# Nanobody mutations against a Nocardioides zeae SRPBCC protein

A tryptophan on a strand, flanked by nonpolar and charged side chains, marks the binding site on this target, an SRPBCC domain-containing protein from Nocardioides zeae.

Target sequence: MQATVEIERDLSAPPDRVWRALTEADELSAWFWPERFAAVAVSDPVEDGVWRVVSDVVGMGVSGRYEGACAPGWARWTWRWDGEEQESTVSVGLEPTYAGTRLRVVHSGLRHEDLDAHREGWESCLDRLPEHLAEPREA

Starting nanobody: QVQLVESGGGLVQSGDSLRLSCTASGRTFFMTLMGWYRQAPGKRRELVADINIKKVEYYADSVKGRFTISRDNTKDTVYLQMNSLKPEDTAVYYCNALGFMTDTYYWGKGTQVTVSS

This is the structural model for those sequences.
């Protein structure tokens, strides 16, 4: 039976800013994985667009393709770790709030045995996002 | 939570061999680094060997040519083959791993290796 991670976060940045952090390759490279991993991302948020994050430093990579994206409201892409056959799906939803954005991340199609690791991984990943959003960026 | 359990330590004579094993309670596919440290009484804990997920091996100078590290993700286990043991190899040996998704180090409780003259 497959498993799902669902996480919500309230962010102070507006939806357009959060959208860029989630979908622009140079932003993903900066925050998605720990800085010391020197991650390199590719992200083309359109149907069938490439999505990939890789760290040659630690020897990990994940790839997928966008199934759809509608800026700044939602995106969905597939997820497959390098060396694995199992494919899963990540969906993100951004809702405007009074103070910024409510982000919802849904990672579905996981093996049950991988659920806890992915939940912990997403929690750690999203803990980095507010600090990234607070940094000045050249748009 | 991932736990690491070491086995294979013991008392041996100089020149003998030992093989340490460390089994993880979770999938080691997601461990970017697995390795062995050791600590002798009164000394700092020091890296002995590690191996990343691409199976690139690293060894401390003091053990090169005598020790071999390997990992088997199908058994979620890392091994340390220790050949030509010397009294100065006497220490508690600790398995460790770096979890990729949490960026967190996990440590075993250690196994004693004692090499007599």
């Amino acid at each position: 039976m497959q498993a799902t991670v669902e996480i919500e976060r309230d962010l102070s940045a507006p939806p357009d800013r959060v959208w860029r952090a989630l979908t622009e390759a140079d932003e993903l490279s900066a925050w998605f994985w720990p800085e010391r991993f020197a991650a390199v991302a590719v992200s083309d948020p359109v149907e069938d667009g490439v999505w990939r994050v890789v760290s040659d430093v630690v020897g990990m990579g994940v790839s997928g393709r966008y199934e759809g994206a509608c800026a700044p409201g939602w995106a969905r892409w597939t997820w497959r770790w390098d060396g694995e056959e199992q494919e899963s799906t990540v969906s993100v939803g951004l809702e405007p709030t009074y103070a910024g954005t409510r982000l919802r991340v849904v990672h579905s199609g996981l093996r049950h045995e991988d659920l806890d690791a992915h939940r912990e991984g997403w929690e750690s990943c999203l803990d980095r996002l507010p600090e990234h959003l607070a940094e000045p960026r050249e748009a | 939570q991932v736990q690491l359990v070491e086995s294979g330590g013991g008392l041996v004579q100089s020149g003998d061999s030992l093989r340490l094993s460390c089994t993880a309670s979770g999938r080691t596919f997601f461990m970017t680094l697995m390795g062995w440290y050791r600590q002798a009484p009164g000394k700092r804990r020091e890296l002995v060997a590690d191996i990343n997920i691409k199976k690139v091996e690293y060894y401390a100078d003091s053990v090169k040519g005598r020790f071999t590290i390997s990992r088997d993700n199908t058994k979620d286990t890392v091994y340390l083959q220790m050949n030509s043991l010397k009294p100065e190899d006497t220490a508690v040996y600790y398995c460790n791993a770096l979890g990729f998704m949490t960026d967190t180090y996990y440590w075993g409780k250690g196994t004693q290796v004692t090499v007599s003259s």

That tryptophan, target W81, initially meets binder F29 and F30 in CDR1 and F100 and M101 in CDR3. Numbering is sequential along each chain, and residues are the binder's unless marked as the target's. Each round mutates the baseline, the best design so far. All structures and binding effects are computed and would need confirming by experiment.

Round 1. T102->D and D103->K change a threonine resting on target E120 and an aspartate that touches target P34 and F37 and forms a salt bridge with target R36. The variant's predicted hold is far looser than the baseline's. No reliable pose emerges, but both mutations plausibly bring like charges together.

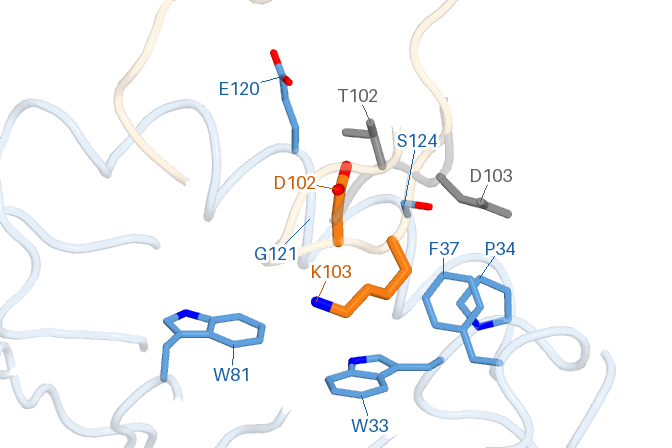
T102->D and D103->K near target P34, F37 and E120, with old side chains gray, new ones orange and target residues blue. Each close-up shows one of several predicted models, with close polar atoms joined by dashes; the text follows the consensus of the predictions, so the two can differ.

Round 2. T32->S trims a contact with target V58, and M101->F replaces a methionine lying against target W81, A117 and H118. Compared with the baseline, this binder shows a predicted loss of affinity. Its placement is uncertain, so contacts cannot explain why.

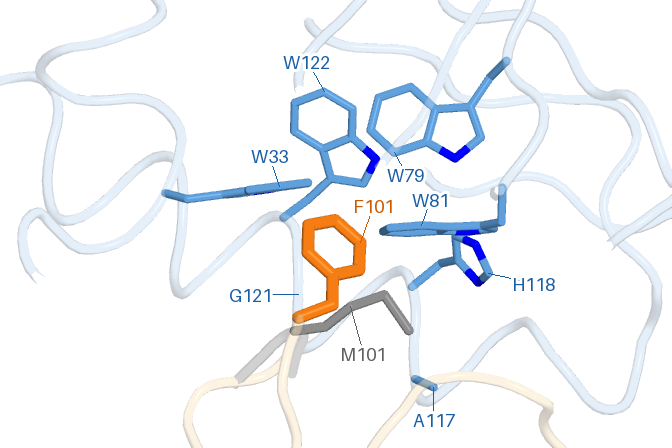
M101->F among target W81, A117, H118 and G121.

Round 3. I53->L alters the CDR2 contact with target M60, while D103->Y replaces the partner of target R36. The pair confers greatly diminished binding in the model. There is no dependable pose, though losing the negative charge is a likely cost.

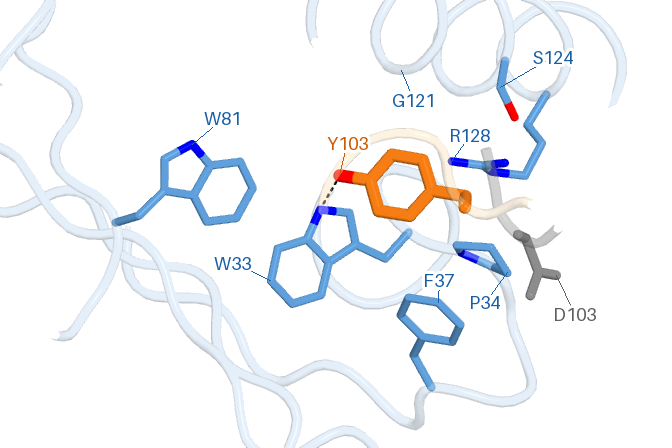
D103->Y near target P34, F37 and S124.

Round 4. I53->V shortens the side chain on target M60, and D103->E lengthens the acid paired with target R36. The model reports impaired binding. The geometry is unresolved; with charge preserved, side-chain fit at either position may matter.

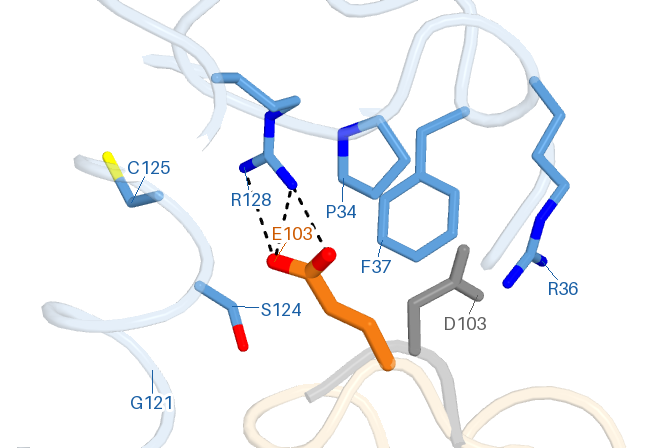
D103->E near target P34, R36 and R128.

Round 5. R27->E reverses a charge paired with target E84 and D114. F100->Y adds a hydroxyl to a ring nestled among target W33, F37, V58, M60 and W81. The binder is expected to bind far less tightly. No trustworthy pose results, but repulsion between acids and a polar group in a greasy pocket are both plausible penalties.

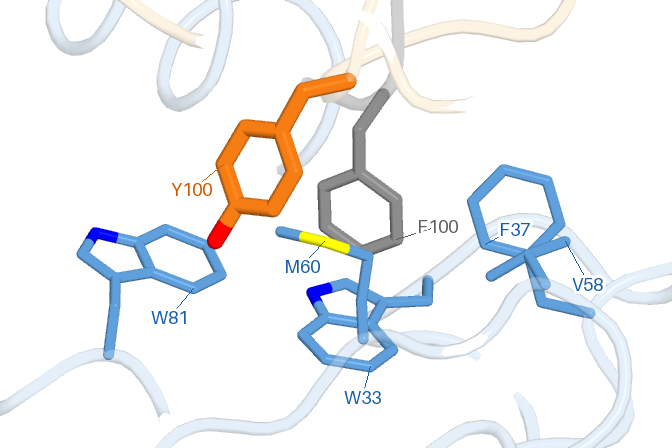
F100->Y, overlaid on the earlier pose, among target W33, F37, M60 and W81.

Round 6. F29->R replaces a ring touching target W81 and E84, and M101->F changes the methionine on target W81, A117 and H118. The variant performs better in the prediction and replaces the starting design as the baseline. R29 forms salt bridges with target E84 and D114 despite nearby target R111, while R27 switches from those acids to target E120. F101 keeps the methionine's contacts and adds target G121, and F30 and T32 reach target M60. Charge pairing and fuller packing may both contribute.

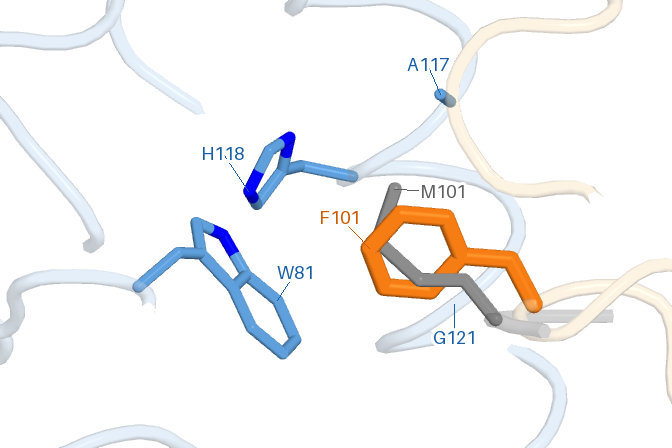
M101->F against target W81, A117, H118 and G121.

Round 7. F100->L changes the ring in the target's nonpolar pocket, and D103->E extends the acid beside target P34 and R36. The modelled hold is far looser than the baseline's. L100 touches target M60, W81 and H118 but misses target W33, F37 and V58. E103 loses the salt bridge and gains a backbone hydrogen bond with target S124. An underfilled pocket and the broken charge pair are likely causes.

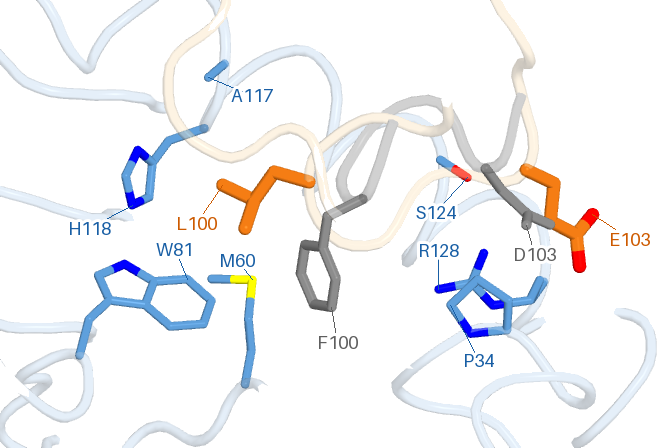
F100->L and D103->E with target P34, M60, W81 and S124.

Round 8. L98->W enlarges a residue touching target F37, and F101->M removes the ring on target W81, A117, H118 and G121. This binder shows a large computed loss of affinity. Without a settled pose, crowding at 98 and thinner packing at 101 remain guesses.

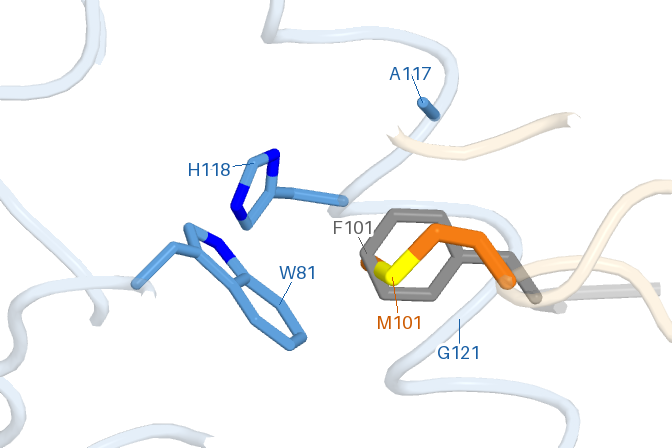
F101->M beside target W81, A117, H118 and G121.

Round 9. L33->I reshapes a contact with target V58, and I53->W enlarges a residue now resting on target G59. Together they confer greatly improved predicted binding, and both join the baseline. I33 stays on target V58. W53 covers target G59 and M60 and makes a backbone-to-backbone hydrogen bond with target V58. Elsewhere, R29 gains target A117 and F30 leaves target H118. A broad ring may suit the backbone that glycine leaves exposed, although neither mutation is tested alone.

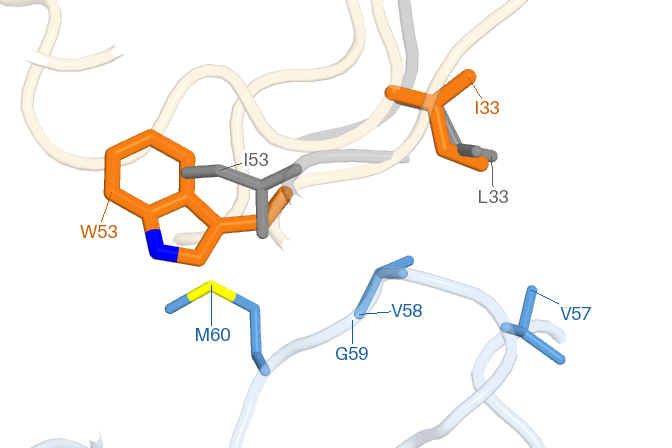
I53->W and L33->I along target V57, V58, G59 and M60.

Round 10. T32->S removes a methyl group from a residue touching target V58 and M60, while Y58->N changes a binder residue with no consistent target contact. The model reports severely impaired binding. S32 keeps target V58 but loses target M60, and N58 remains unengaged. That small packing loss hardly explains so large a drop; binder Y58 might help support its own loop.

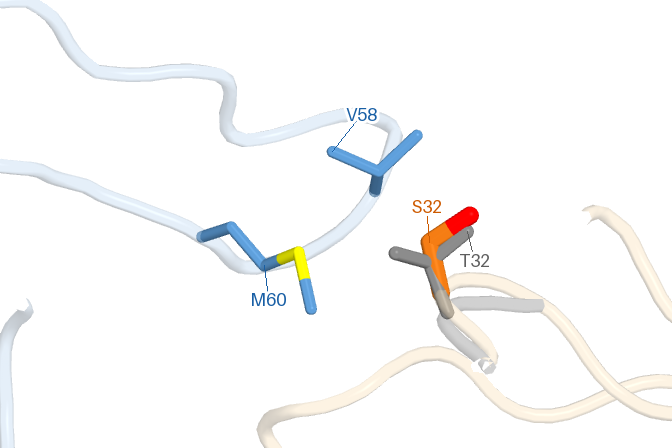
T32->S beside target V58 and M60.

Round 11. W53->L replaces the ring over target G59 and M60, and F100->A removes the ring in the target's nonpolar pocket. The binder is expected to bind much less tightly. L53 retains the tryptophan's partners and backbone hydrogen bond, whereas A100 reaches only target M60. The emptied pocket is the likelier cause, and a new salt bridge from K54 to target D56 apparently cannot compensate.

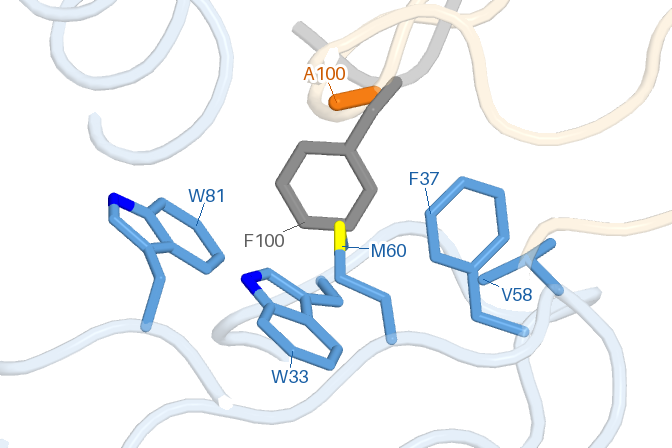
F100->A among target W33, F37, V58, M60 and W81.

Round 12. R29->M removes the charge paired with target E84 and D114, and F101->M replaces the ring spanning target W81, A117, H118 and G121. In the prediction, the variant performs far worse than the baseline. M29 touches only target W81. M101 loses target A117 and H118 while gaining a backbone hydrogen bond with target S124, and R27 parts from target E120. Lost salt bridges and reduced helix packing may both matter.

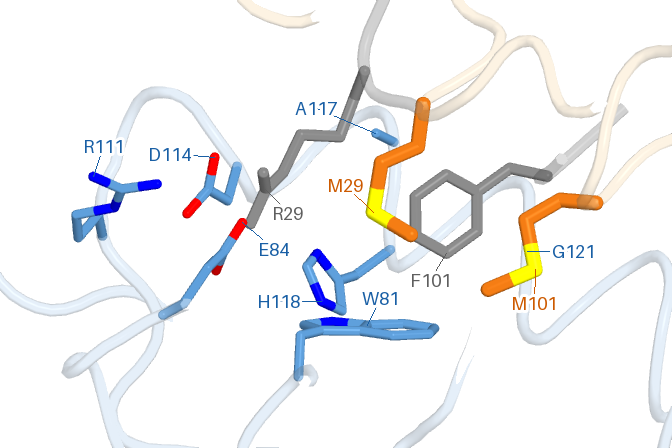
R29->M and F101->M with target W81, E84, D114 and H118.

Round 13. F101->Q puts an amide in place of the ring between target W81 and the adjacent helix, and D103->E lengthens the partner of target R36. The predicted hold is much looser. Q101 touches only target A117. E103 forms a backbone hydrogen bond with target R36, but its salt bridge goes to target R128. The new polar contacts seem a poor exchange for the ring's packing and the original pairing.

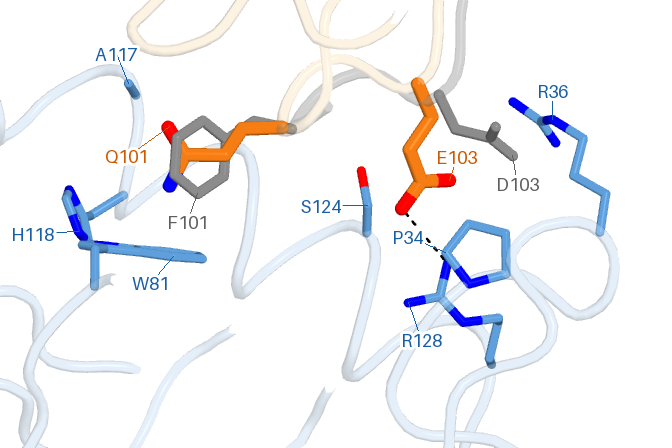
F101->Q and D103->E with target R36, W81, A117 and R128.

Round 14. R29->L removes the arginine bridging target E84 and D114, and T102->V changes a threonine that only grazes target E120. This binder shows a steep loss of predicted affinity. It cannot be placed reliably, but leucine's inability to pair with the acids is a reasonable explanation.

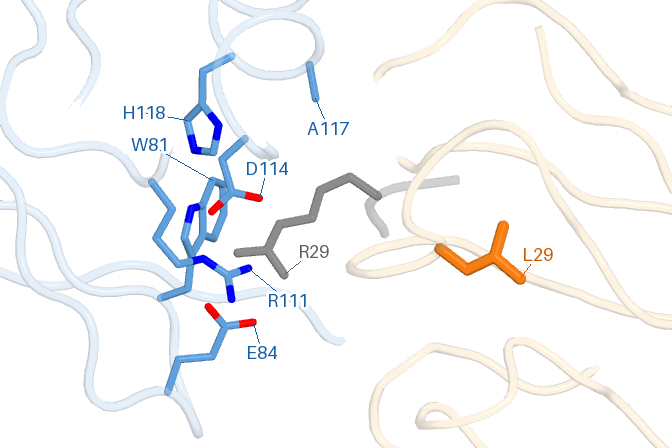
R29->L, overlaid on the earlier pose, near target E84, R111 and D114.

Round 15. R27->G removes the partner of target E120, and R29->H replaces that of target E84 and D114. The pair confers sharply diminished binding in the model. G27 makes no lasting contact, while H29 hydrogen-bonds to target E84 and R111 and loses target D114. Shorter and mostly neutral, histidine probably substitutes poorly for arginine, and glycine may also loosen the loop.

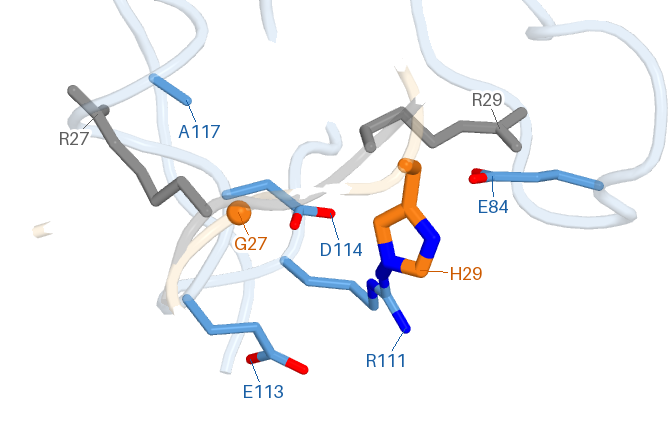
R29->H and R27->G near target E84, R111 and D114, with the old binder overlaid on the new pose.

Round 16. F101->Y adds a hydroxyl to the ring on target W81, A117, H118 and G121, and D103->E extends the acid paired with target R36. The model reports heavily impaired binding. Y101 trades target W81 and H118 for target E120, and E103 again pairs with target R128. R27 loses its salt bridge, and F100 leaves target V58. The hydroxyl, the longer acid or both may push CDR3 out of position.

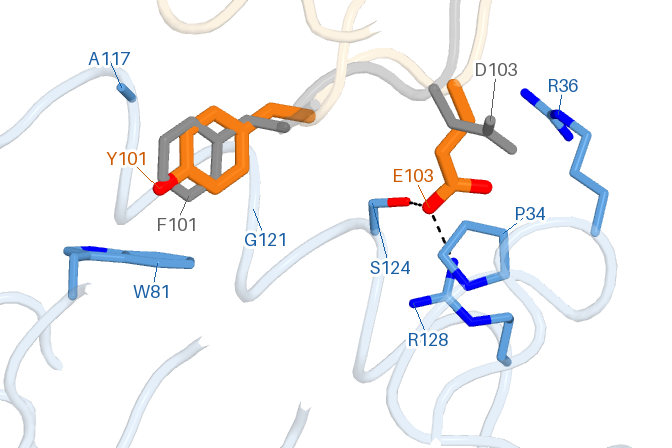
F101->Y and D103->E with target R36, W81, G121 and R128.

The best design overall comes from round 9. It carries F29->R, L33->I, I53->W and M101->F, has a confidently modelled interface, and is predicted to bind far better than the start.

Final nanobody: QVQLVESGGGLVQSGDSLRLSCTASGRTRFMTIMGWYRQAPGKRRELVADINWKKVEYYADSVKGRFTISRDNTKDTVYLQMNSLKPEDTAVYYCNALGFFTDTYYWGKGTQVTVSS

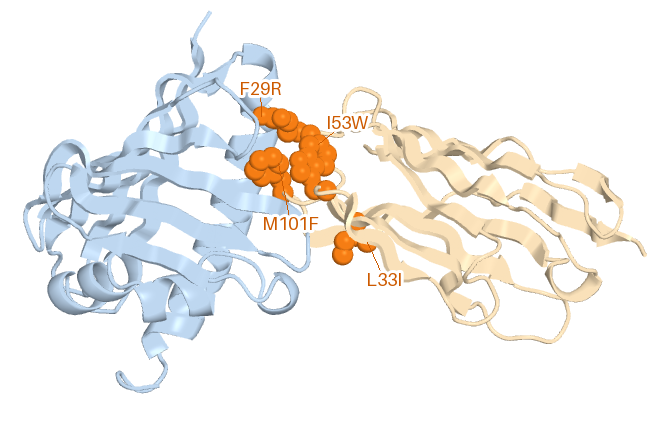
The final complex, with the target pale blue, the binder pale orange and the mutated side chains as orange spheres.

The predictions favor an aromatic core with matched charges around it, though paired mutations leave each position's share uncertain. Phenylalanine suits binder position 100, in the pocket of target W33, F37, V58, M60 and W81, and position 101, between target W81 and the helix bearing target H118. The binder's T32, I33 and W53 are the preferred cover for target V58 through M60. At the edges, the model favors arginine at 29 for target E84 and D114, arginine at 27 for target E120, and aspartate at 103 for target R36.

The changes to avoid, on these predictions, are smaller or hydroxylated side chains at 100, flexible or polar ones at 101, and loss of either CDR1 arginine. Every variant that replaces D103 also fares worse, even when glutamate preserves the charge.